# Side-chain mutations in a minibinder for 5-formyltetrahydrofolate cyclo-ligase

The target is 5-formyltetrahydrofolate cyclo-ligase from Eggerthellaceae.

Target sequence: MAARDAIPATDRAARSQALCKRLANQVLRGAAHGSALTVAVYAAMRSEVDLDAFVRALYAANARACFPAMVPDLQQGASKRSVMAFFSVPEGRYATARAAVLRHPLRVFDPATLAQLGLAPVEPSAFDAVAVPLVAFDDANRRLGYGGGNYDRFLPRLRKDCQVIGVAFREQQVPRVPCEPHDLPLDAVMVG

Starting binder sequence: GAEETKELIREIFLDLAEKYPGDYDAMFEEFDKIAEELGLESEENFNIFIKFVVKYLLEKEKQ

The two are predicted to dock like this:
């Protein structure tokens, strides 16, 4: 999936900003009853769609912007050494957290260090919307992820009324994503 | 021992912060290379390093 790498960086930035505007319109439209939304996002790595403008729109709307990080899996009987969890990131800490943590989604962080940054864990049932990163997608909204299965384990824990939106550049579309019997397509993919 | 390792990682952090001011991706990349060369590859040692990075970043926020 090097097609994203072939997009000039200035084009990726402009297209990301336009996608972020559409994403904010979609996600924030439902914030009419006065409760702050809780939204899962990600910090872009390399040539991913950059959601920075969407994150800033969330902060401007007093929504909780939450980012994934790997932490030790301390559950009894757990076979994995780490698990993806989501953490709310206060606006005043966004730049620092991004530099130290958010751009390293596969590193395993000590929870005490995350707490020192003011990052608070958020249960999947709290999310109103999730922006899902992906490597590739097809016409049936099947997605190819980054190989760790982290979103495949996370997404089923969301409420049924949570908006789940894949975010991608059009160059990430393929004729068919290989799928396994239990893979679920996304409800929507927002293409920029 | 563990205290000696922590001090070595502190020295590595200080050197990288001087060499790559404001370039945290480069600091992490170089830390990984140095850790591999010195046999310090571990989640524990990475987390020692990141604690110095976080302390440094939080101090810069005050300024």
């Amino acid at each position: 999936m090097a097609a994203r790498d072939a997009i000039p960086a200035t084009d990726r930035a402009a297209r990301s900003q336009a996608l972020c505007k559409r994403l904010a319109n979609q996600v924030l439209r439902g914030a009419a009853h006065g409760s702050a939304l809780t939204v899962a996002v990600y910090a872009a790595m390399r040539s991913e769609v950059d959601l920075d403008a969407f994150v800033r729109a969330l902060y401007a709307a007093n929504a909780r912007a939450c980012f994934p990080a790997m932490v030790p899996d301390l559950q009894q009987g757990a076979s994995k050494r780490s698990v993806m969890a989501f953490f709310s990131v206060p606006e005043g800490r966004y730049a620092t957290a991004r530099a130290a943590v958010l751009r390293h989604p596969l590193r395993v962080f000590d929870p005490a260090t995350l707490a020192q940054l003011g990052l608070a864990p958020v249960e999947p049932s709290a999310f109103d919307a999730v922006a899902v990163p992906l490597v590739a997608f097809d016409d049936a909204n099947r997605r190819l992820g980054y190989g760790g299965g982290n979103y495949d384990r996370f997404l089923p824990r969301l409420r049924k009324d949570c908006q789940v939106i894949g975010v991608a550049f059009r160059e990430q579309q393929v004729p068919r994503v290989p799928c396994e019997p239990h893979d679920l397509p996304l409800d929507a993919v927002m293409v920029g | 021992g563990a205290e000696e390792t922590k001090e070595l990682i502190r020295e590595i952090f200080l050197d990288l912060a001087e060499k790559y001011p404001g370039d945290y991706d480069a600091m992490f990349e170089e830390f990984d290379k140095i850790a591999e060369e010195l046999g310090l590859e571990s989640e524990e040692n990475f987390n020692i390093f990141i604690k110095f990075v976080v302390k440094y970043l939080l101090e810069k926020e005050k300024q």

All structures and binding effects described here are computed predictions rather than measurements.

Round 1. The starting binder, the first parent, receives aspartate in place of Lys55, a helix 3 residue with no steady target contact. The variant is superior by the score and becomes the parent. Asp55 hydrogen-bonds to target Gln116, which seems to outweigh the loss of a salt bridge between binder Lys51 and target Asp110.

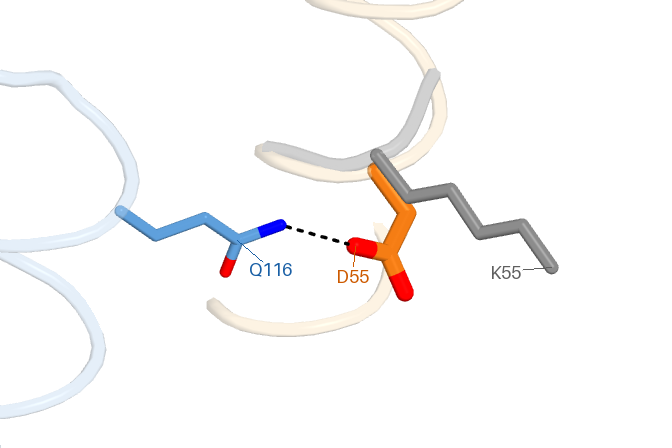
Aspartate (orange) in place of Lys55 (gray), with target Gln116 (blue). Dashes in these pictures mark polar contacts in a single prediction; the text follows the consensus of the predictions, so the two can differ.

Round 2. Isoleucine goes in place of Lys51, which now only grazes target Thr113 and Gln116. The result is inferior by the score, so the parent stays. Ile51 merely brushes Thr113, suggesting that a hydrophobic side chain finds little to bury against here.

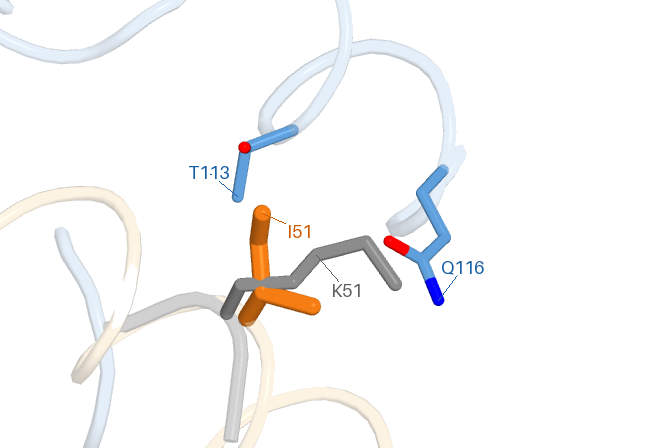
Isoleucine in place of Lys51, with target Thr113 and Gln116.

Round 3. The binder takes aspartate in place of Glu43, alanine in place of Asn45 and lysine in place of Asp55. Glu43 rests on target Val108, Asn45 has no steady partner, and Asp55 bonds to target Gln116. The score is about level, and the parent is kept. Asp43 forms a salt bridge with target Arg81, while Ala45 and Lys55 make no lasting contact and binder Val54 leaves target Thr113. The gain and losses may cancel.

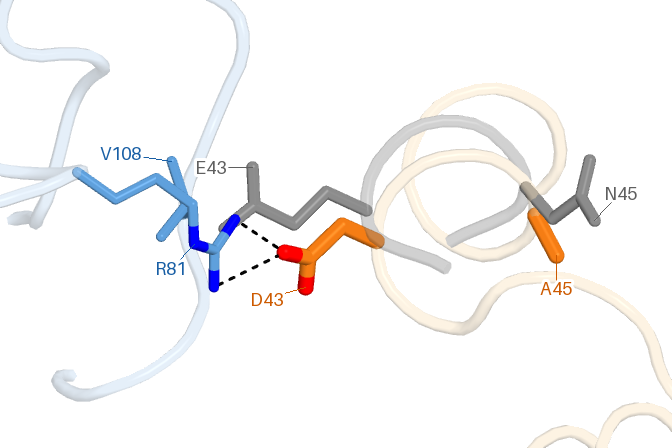
Aspartate in place of Glu43 and alanine in place of Asn45, with target Arg81 and Val108.

Round 4. This round puts tyrosine in place of Glu29, isoleucine in place of Val54 and threonine in place of Asp55. Glu29, in helix 2, has no steady contact; Val54 lies against target Thr113, Gln116 and Leu117; Asp55 bonds to Gln116. By the score the variant is far inferior. Tyr29 finds no partner, Ile54 loses Thr113, Thr55 only skims Gln116, and binder Asn47 comes off target Phe109. Helix 3 probably sits less snugly, though no single mutation can be blamed.

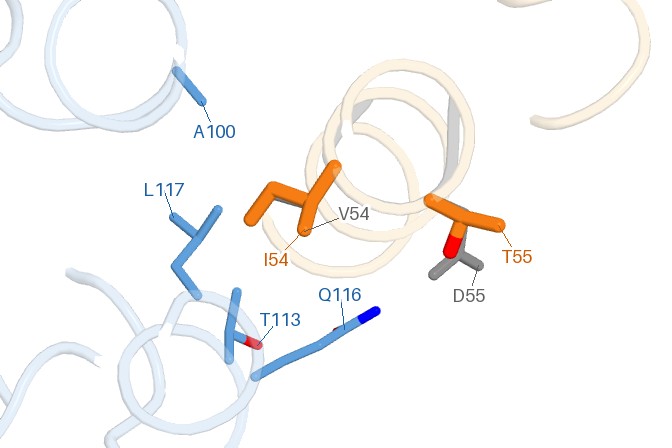
Isoleucine in place of Val54 and threonine in place of Asp55, with target Thr113, Gln116 and Leu117.

Round 5. Aspartate is tried in place of Phe28, which reaches from helix 2 to target Ala100 and His104. The two designs are comparable by the score, and Phe28 stays. Asp28 still touches His104, hydrogen-bonds to it and forms a salt bridge with target Arg103, which also gains a bond to the backbone of binder Tyr24. These polar contacts plausibly make up for the missing ring.

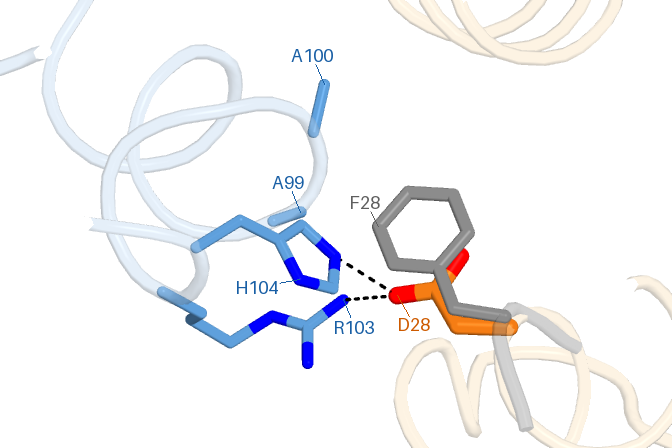
Aspartate in place of Phe28, with target Ala100, Arg103 and His104.

Round 6. The mutations are asparagine in place of Asp23, valine in place of Ile50 and lysine in place of Asp55. Asp23 is a loop residue without steady contact, while in helix 3 Ile50 meets target Phe109 and Asp55 bonds to target Gln116. Superior by the score, this variant becomes the parent with all three mutations. Val50 keeps Phe109, and neither Asn23 nor Lys55 engages the target. Binder Lys51 regains its bridge to target Asp110, and binder Asp25 and Val53 settle against target Arg103 and Ala100, respectively. Binder Asn47 and Val54 give up packing against Asp110 and Gln116. The smaller valine may let the helices seat differently, but its effect is not isolated.

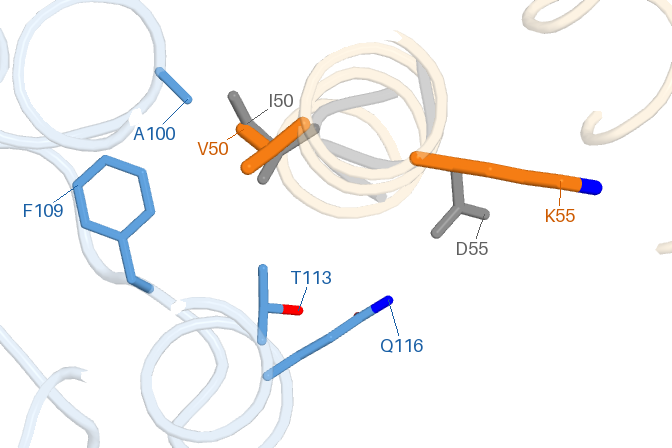
Valine in place of Ile50 and lysine in place of Asp55, with target Ala100, Phe109, Thr113 and Gln116.

Round 7. Glutamine stands in place of Phe28, whose ring lies on target Ala100 and His104. The mutation proves far inferior by the score and is dropped. Gln28 touches His104 and hydrogen-bonds to it and to the Ala100 backbone, but binder Asp25 and Val53 lose their new packing. Neutral hydrogen bonds apparently compensate less well than aspartate's salt bridge, although that was tested in a different parent.

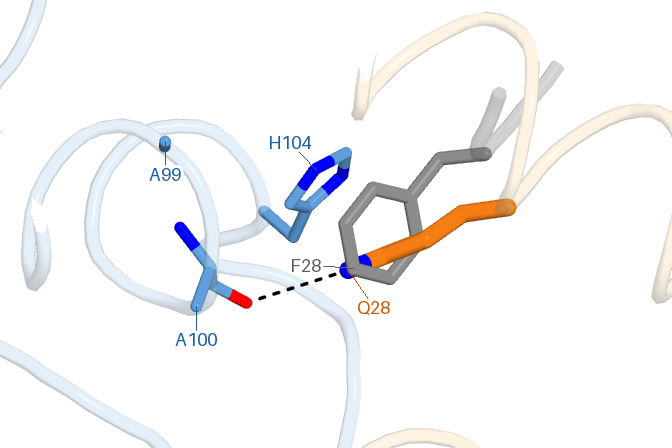
Glutamine in place of Phe28, with target Ala99, Ala100 and His104.

Round 8. The binder receives asparagine in place of Asp25, tryptophan in place of Phe46 and isoleucine in place of Leu58. Asp25, in helix 2, forms a salt bridge with target Arg103. In helix 3, Phe46 lies against target Arg107 and Phe109, and Leu58 against target Arg93 and Gln116. The combination is far inferior by the score. Trp46 adds contacts with target Ala100 and His104, including a bond to the Ala100 backbone, but Asn25 only grazes target Ala99 and Ile58 loses Arg93. The binder shifts, and its Asp32 no longer pairs with Arg107. The lost salt bridges likely cost more than the larger ring supplies.

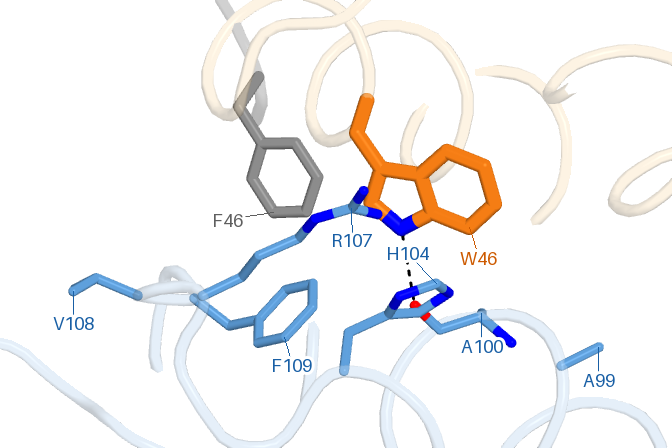
Tryptophan in place of Phe46, with target Ala100, His104, Arg107 and Phe109.

Round 9. Helix 3 takes methionine in place of Phe46, tyrosine in place of Lys51 and tyrosine in place of Leu57. On the target, Phe46 touches Arg107 and Phe109, Lys51 pairs with Asp110, and Leu57 rests on Thr96. By the score, the result is far inferior. The binder cannot be placed reliably, so contacts offer no explanation, though removing the charge opposite Asp110 may contribute.

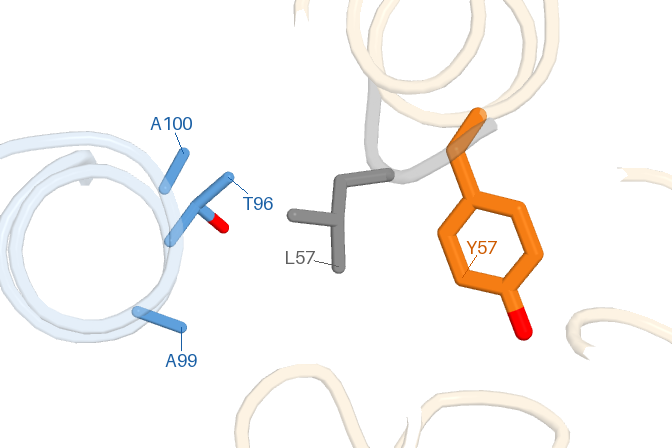
Tyrosine in place of Leu57, with target Thr96, Ala99 and Ala100.

Round 10. Leucine goes in place of Phe28, the partner of target Ala100 and His104. This variant is far inferior to the parent by the score. Leu28 retains only His104, and binder Val53 also leaves Ala100. New contacts from binder Asp25 to His104 and binder Asn47 to target Asp110 seem too little to repay uncovering Ala100.

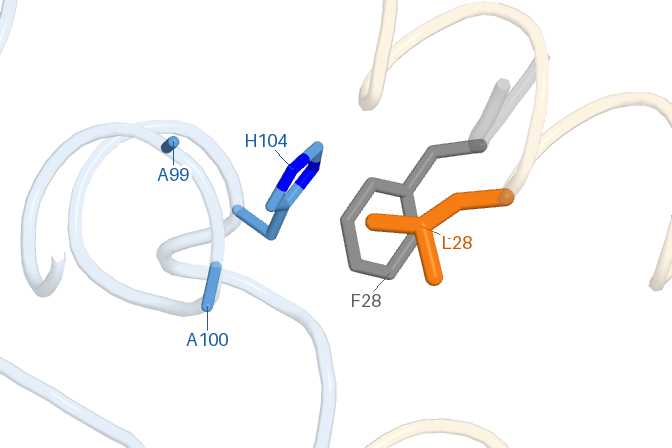
Leucine in place of Phe28, with target Ala99, Ala100 and His104.

Round 11. This round combines glutamate in place of Ala2, tyrosine in place of Phe46 and arginine in place of Lys51. Ala2, in helix 1, has no steady contact; Phe46 meets target Arg107 and Phe109; Lys51 pairs with target Asp110. Together the mutations are far inferior by the score. Glu2 stays unengaged, Tyr46 adds hydrogen bonds to target His104, Arg107 and the Ala100 backbone, and Arg51 keeps the bridge while bonding to target Thr113. However, the binder shifts, and its Tyr24, Asp25 and Phe28 lose packing on target Ala99, Arg103 and His104, respectively. The added bonds may come at the price of displacing helix 2.

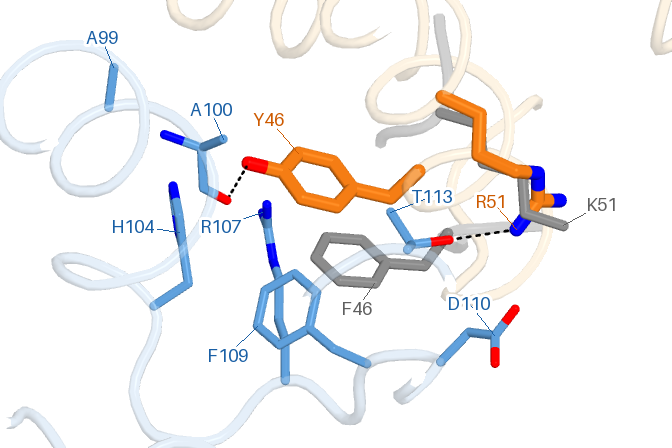
Tyrosine in place of Phe46 and arginine in place of Lys51, with target Ala100, His104, Arg107, Asp110 and Thr113.

Round 12. Phenylalanine is tried in place of Tyr24, a helix 2 residue resting on target Ala99. The score is essentially unchanged, and the parent stays. Phe24 makes the same contact, so the hydroxyl appears dispensable.

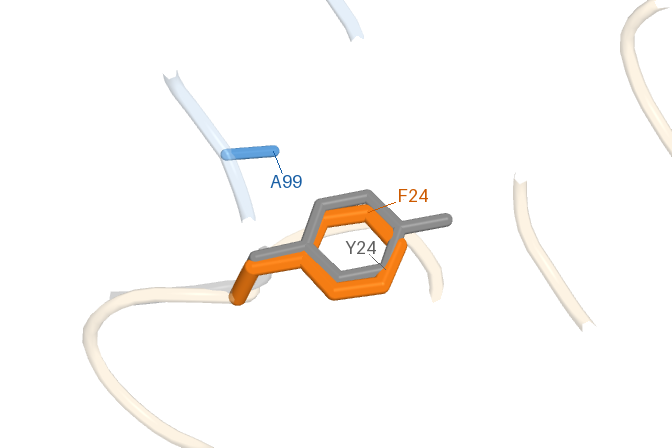
Phenylalanine in place of Tyr24, with target Ala99.

Round 13. The binder takes phenylalanine in place of Tyr24, tryptophan in place of Phe46 and valine in place of Asn47. On the target, Tyr24 touches Ala99, Phe46 touches Arg107 and Phe109, and Asn47 lies on Phe109 while hydrogen-bonding to the backbone of Val108 and Asp110. The variant is far inferior by the score. No dependable arrangement of the complex emerges. Since Phe24 alone is tolerated, suspicion falls on tryptophan's bulk or on valine, whose side chain cannot hydrogen-bond.

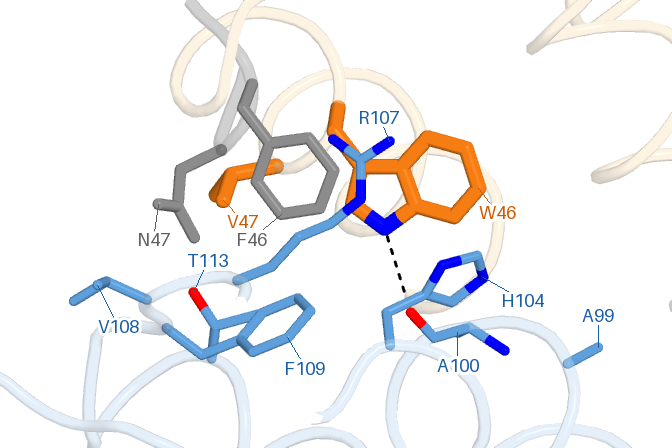
Tryptophan in place of Phe46 and valine in place of Asn47, with target Arg107, Val108 and Phe109.

Round 14. Tyrosine stands in place of Leu58, which contacts target Arg93 and Gln116. By the score this single mutation is far inferior. The binder's position becomes uncertain, so crowding by the larger ring is only a conjecture.

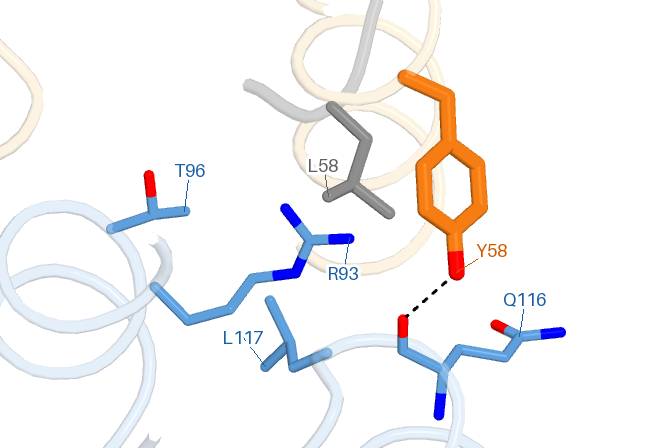
Tyrosine in place of Leu58, with target Arg93, Thr96, Gln116 and Leu117.

Round 15. Lysine goes in place of Phe46, the ring against target Arg107 and Phe109. Variant and parent are about equal by the score, and the parent is retained. Lys46 only brushes Arg107, but binder Phe28 now packs against that arginine and may cover for the lost ring.

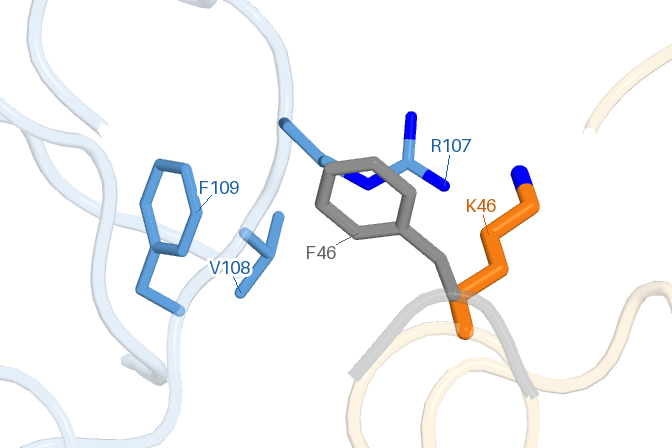
Lysine in place of Phe46, with target Arg107, Val108 and Phe109.

Round 16. Isoleucine is put in place of Lys51, which in this parent forms a salt bridge with target Asp110. The outcome is far inferior by the score. The complex can no longer be modelled with confidence. The penalty exceeds that in round 2, plausibly because here the mutation removes an intact bridge.

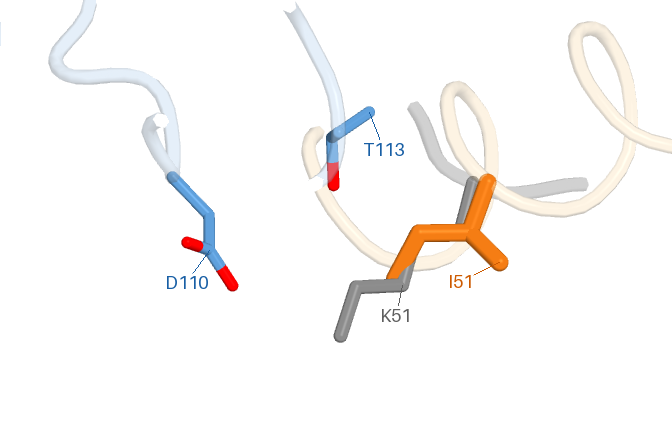
Isoleucine in place of Lys51, with target Asp110 and Thr113.

The best design is the round 6 variant, far superior to the start by the score and with a confidently predicted interface. Because position 55 returns to lysine, it differs from the start only by asparagine in place of Asp23 and valine in place of Ile50.

Final binder sequence: GAEETKELIREIFLDLAEKYPGNYDAMFEEFDKIAEELGLESEENFNIFVKFVVKYLLEKEKQ

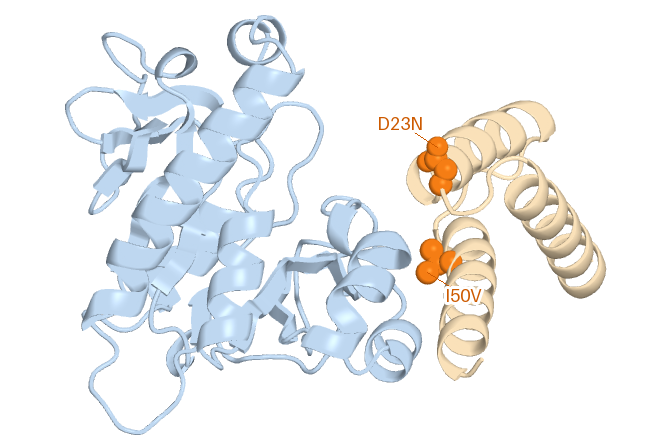
The final complex, with the target pale blue, the binder pale orange and the side chains that differ from the start as orange spheres.

The predictions favor a binder that presents hydrophobic side chains, flanked by salt bridges, from helices 2 and 3. On helix 2, they favor an aromatic ring at 24 against target Ala99, and acids at 25 and 32 opposite target Arg103 and Arg107. Position 28 suits phenylalanine over target Ala100 and His104. Aspartate is comparable there in an earlier parent, whereas glutamine and leucine sharply weaken predicted binding.

On helix 3, the favored design has Asn47 bonding to the target's loop backbone, valines at 50, 53 and 54 against target Phe109, Ala100, Thr113 and Leu117, and Lys51 paired with target Asp110. Binder Glu43 rests on target Val108, while binder Leu57, Leu58 and Glu61 cover target Arg93, Thr96 and Gln116. Position 46 accepts phenylalanine or lysine; tryptophan, tyrosine and methionine appear there only in poorly scoring combinations. The predictions argue against isoleucine at 51, tyrosine at 58, and extra contacts gained by shifting the binder away from those it already makes.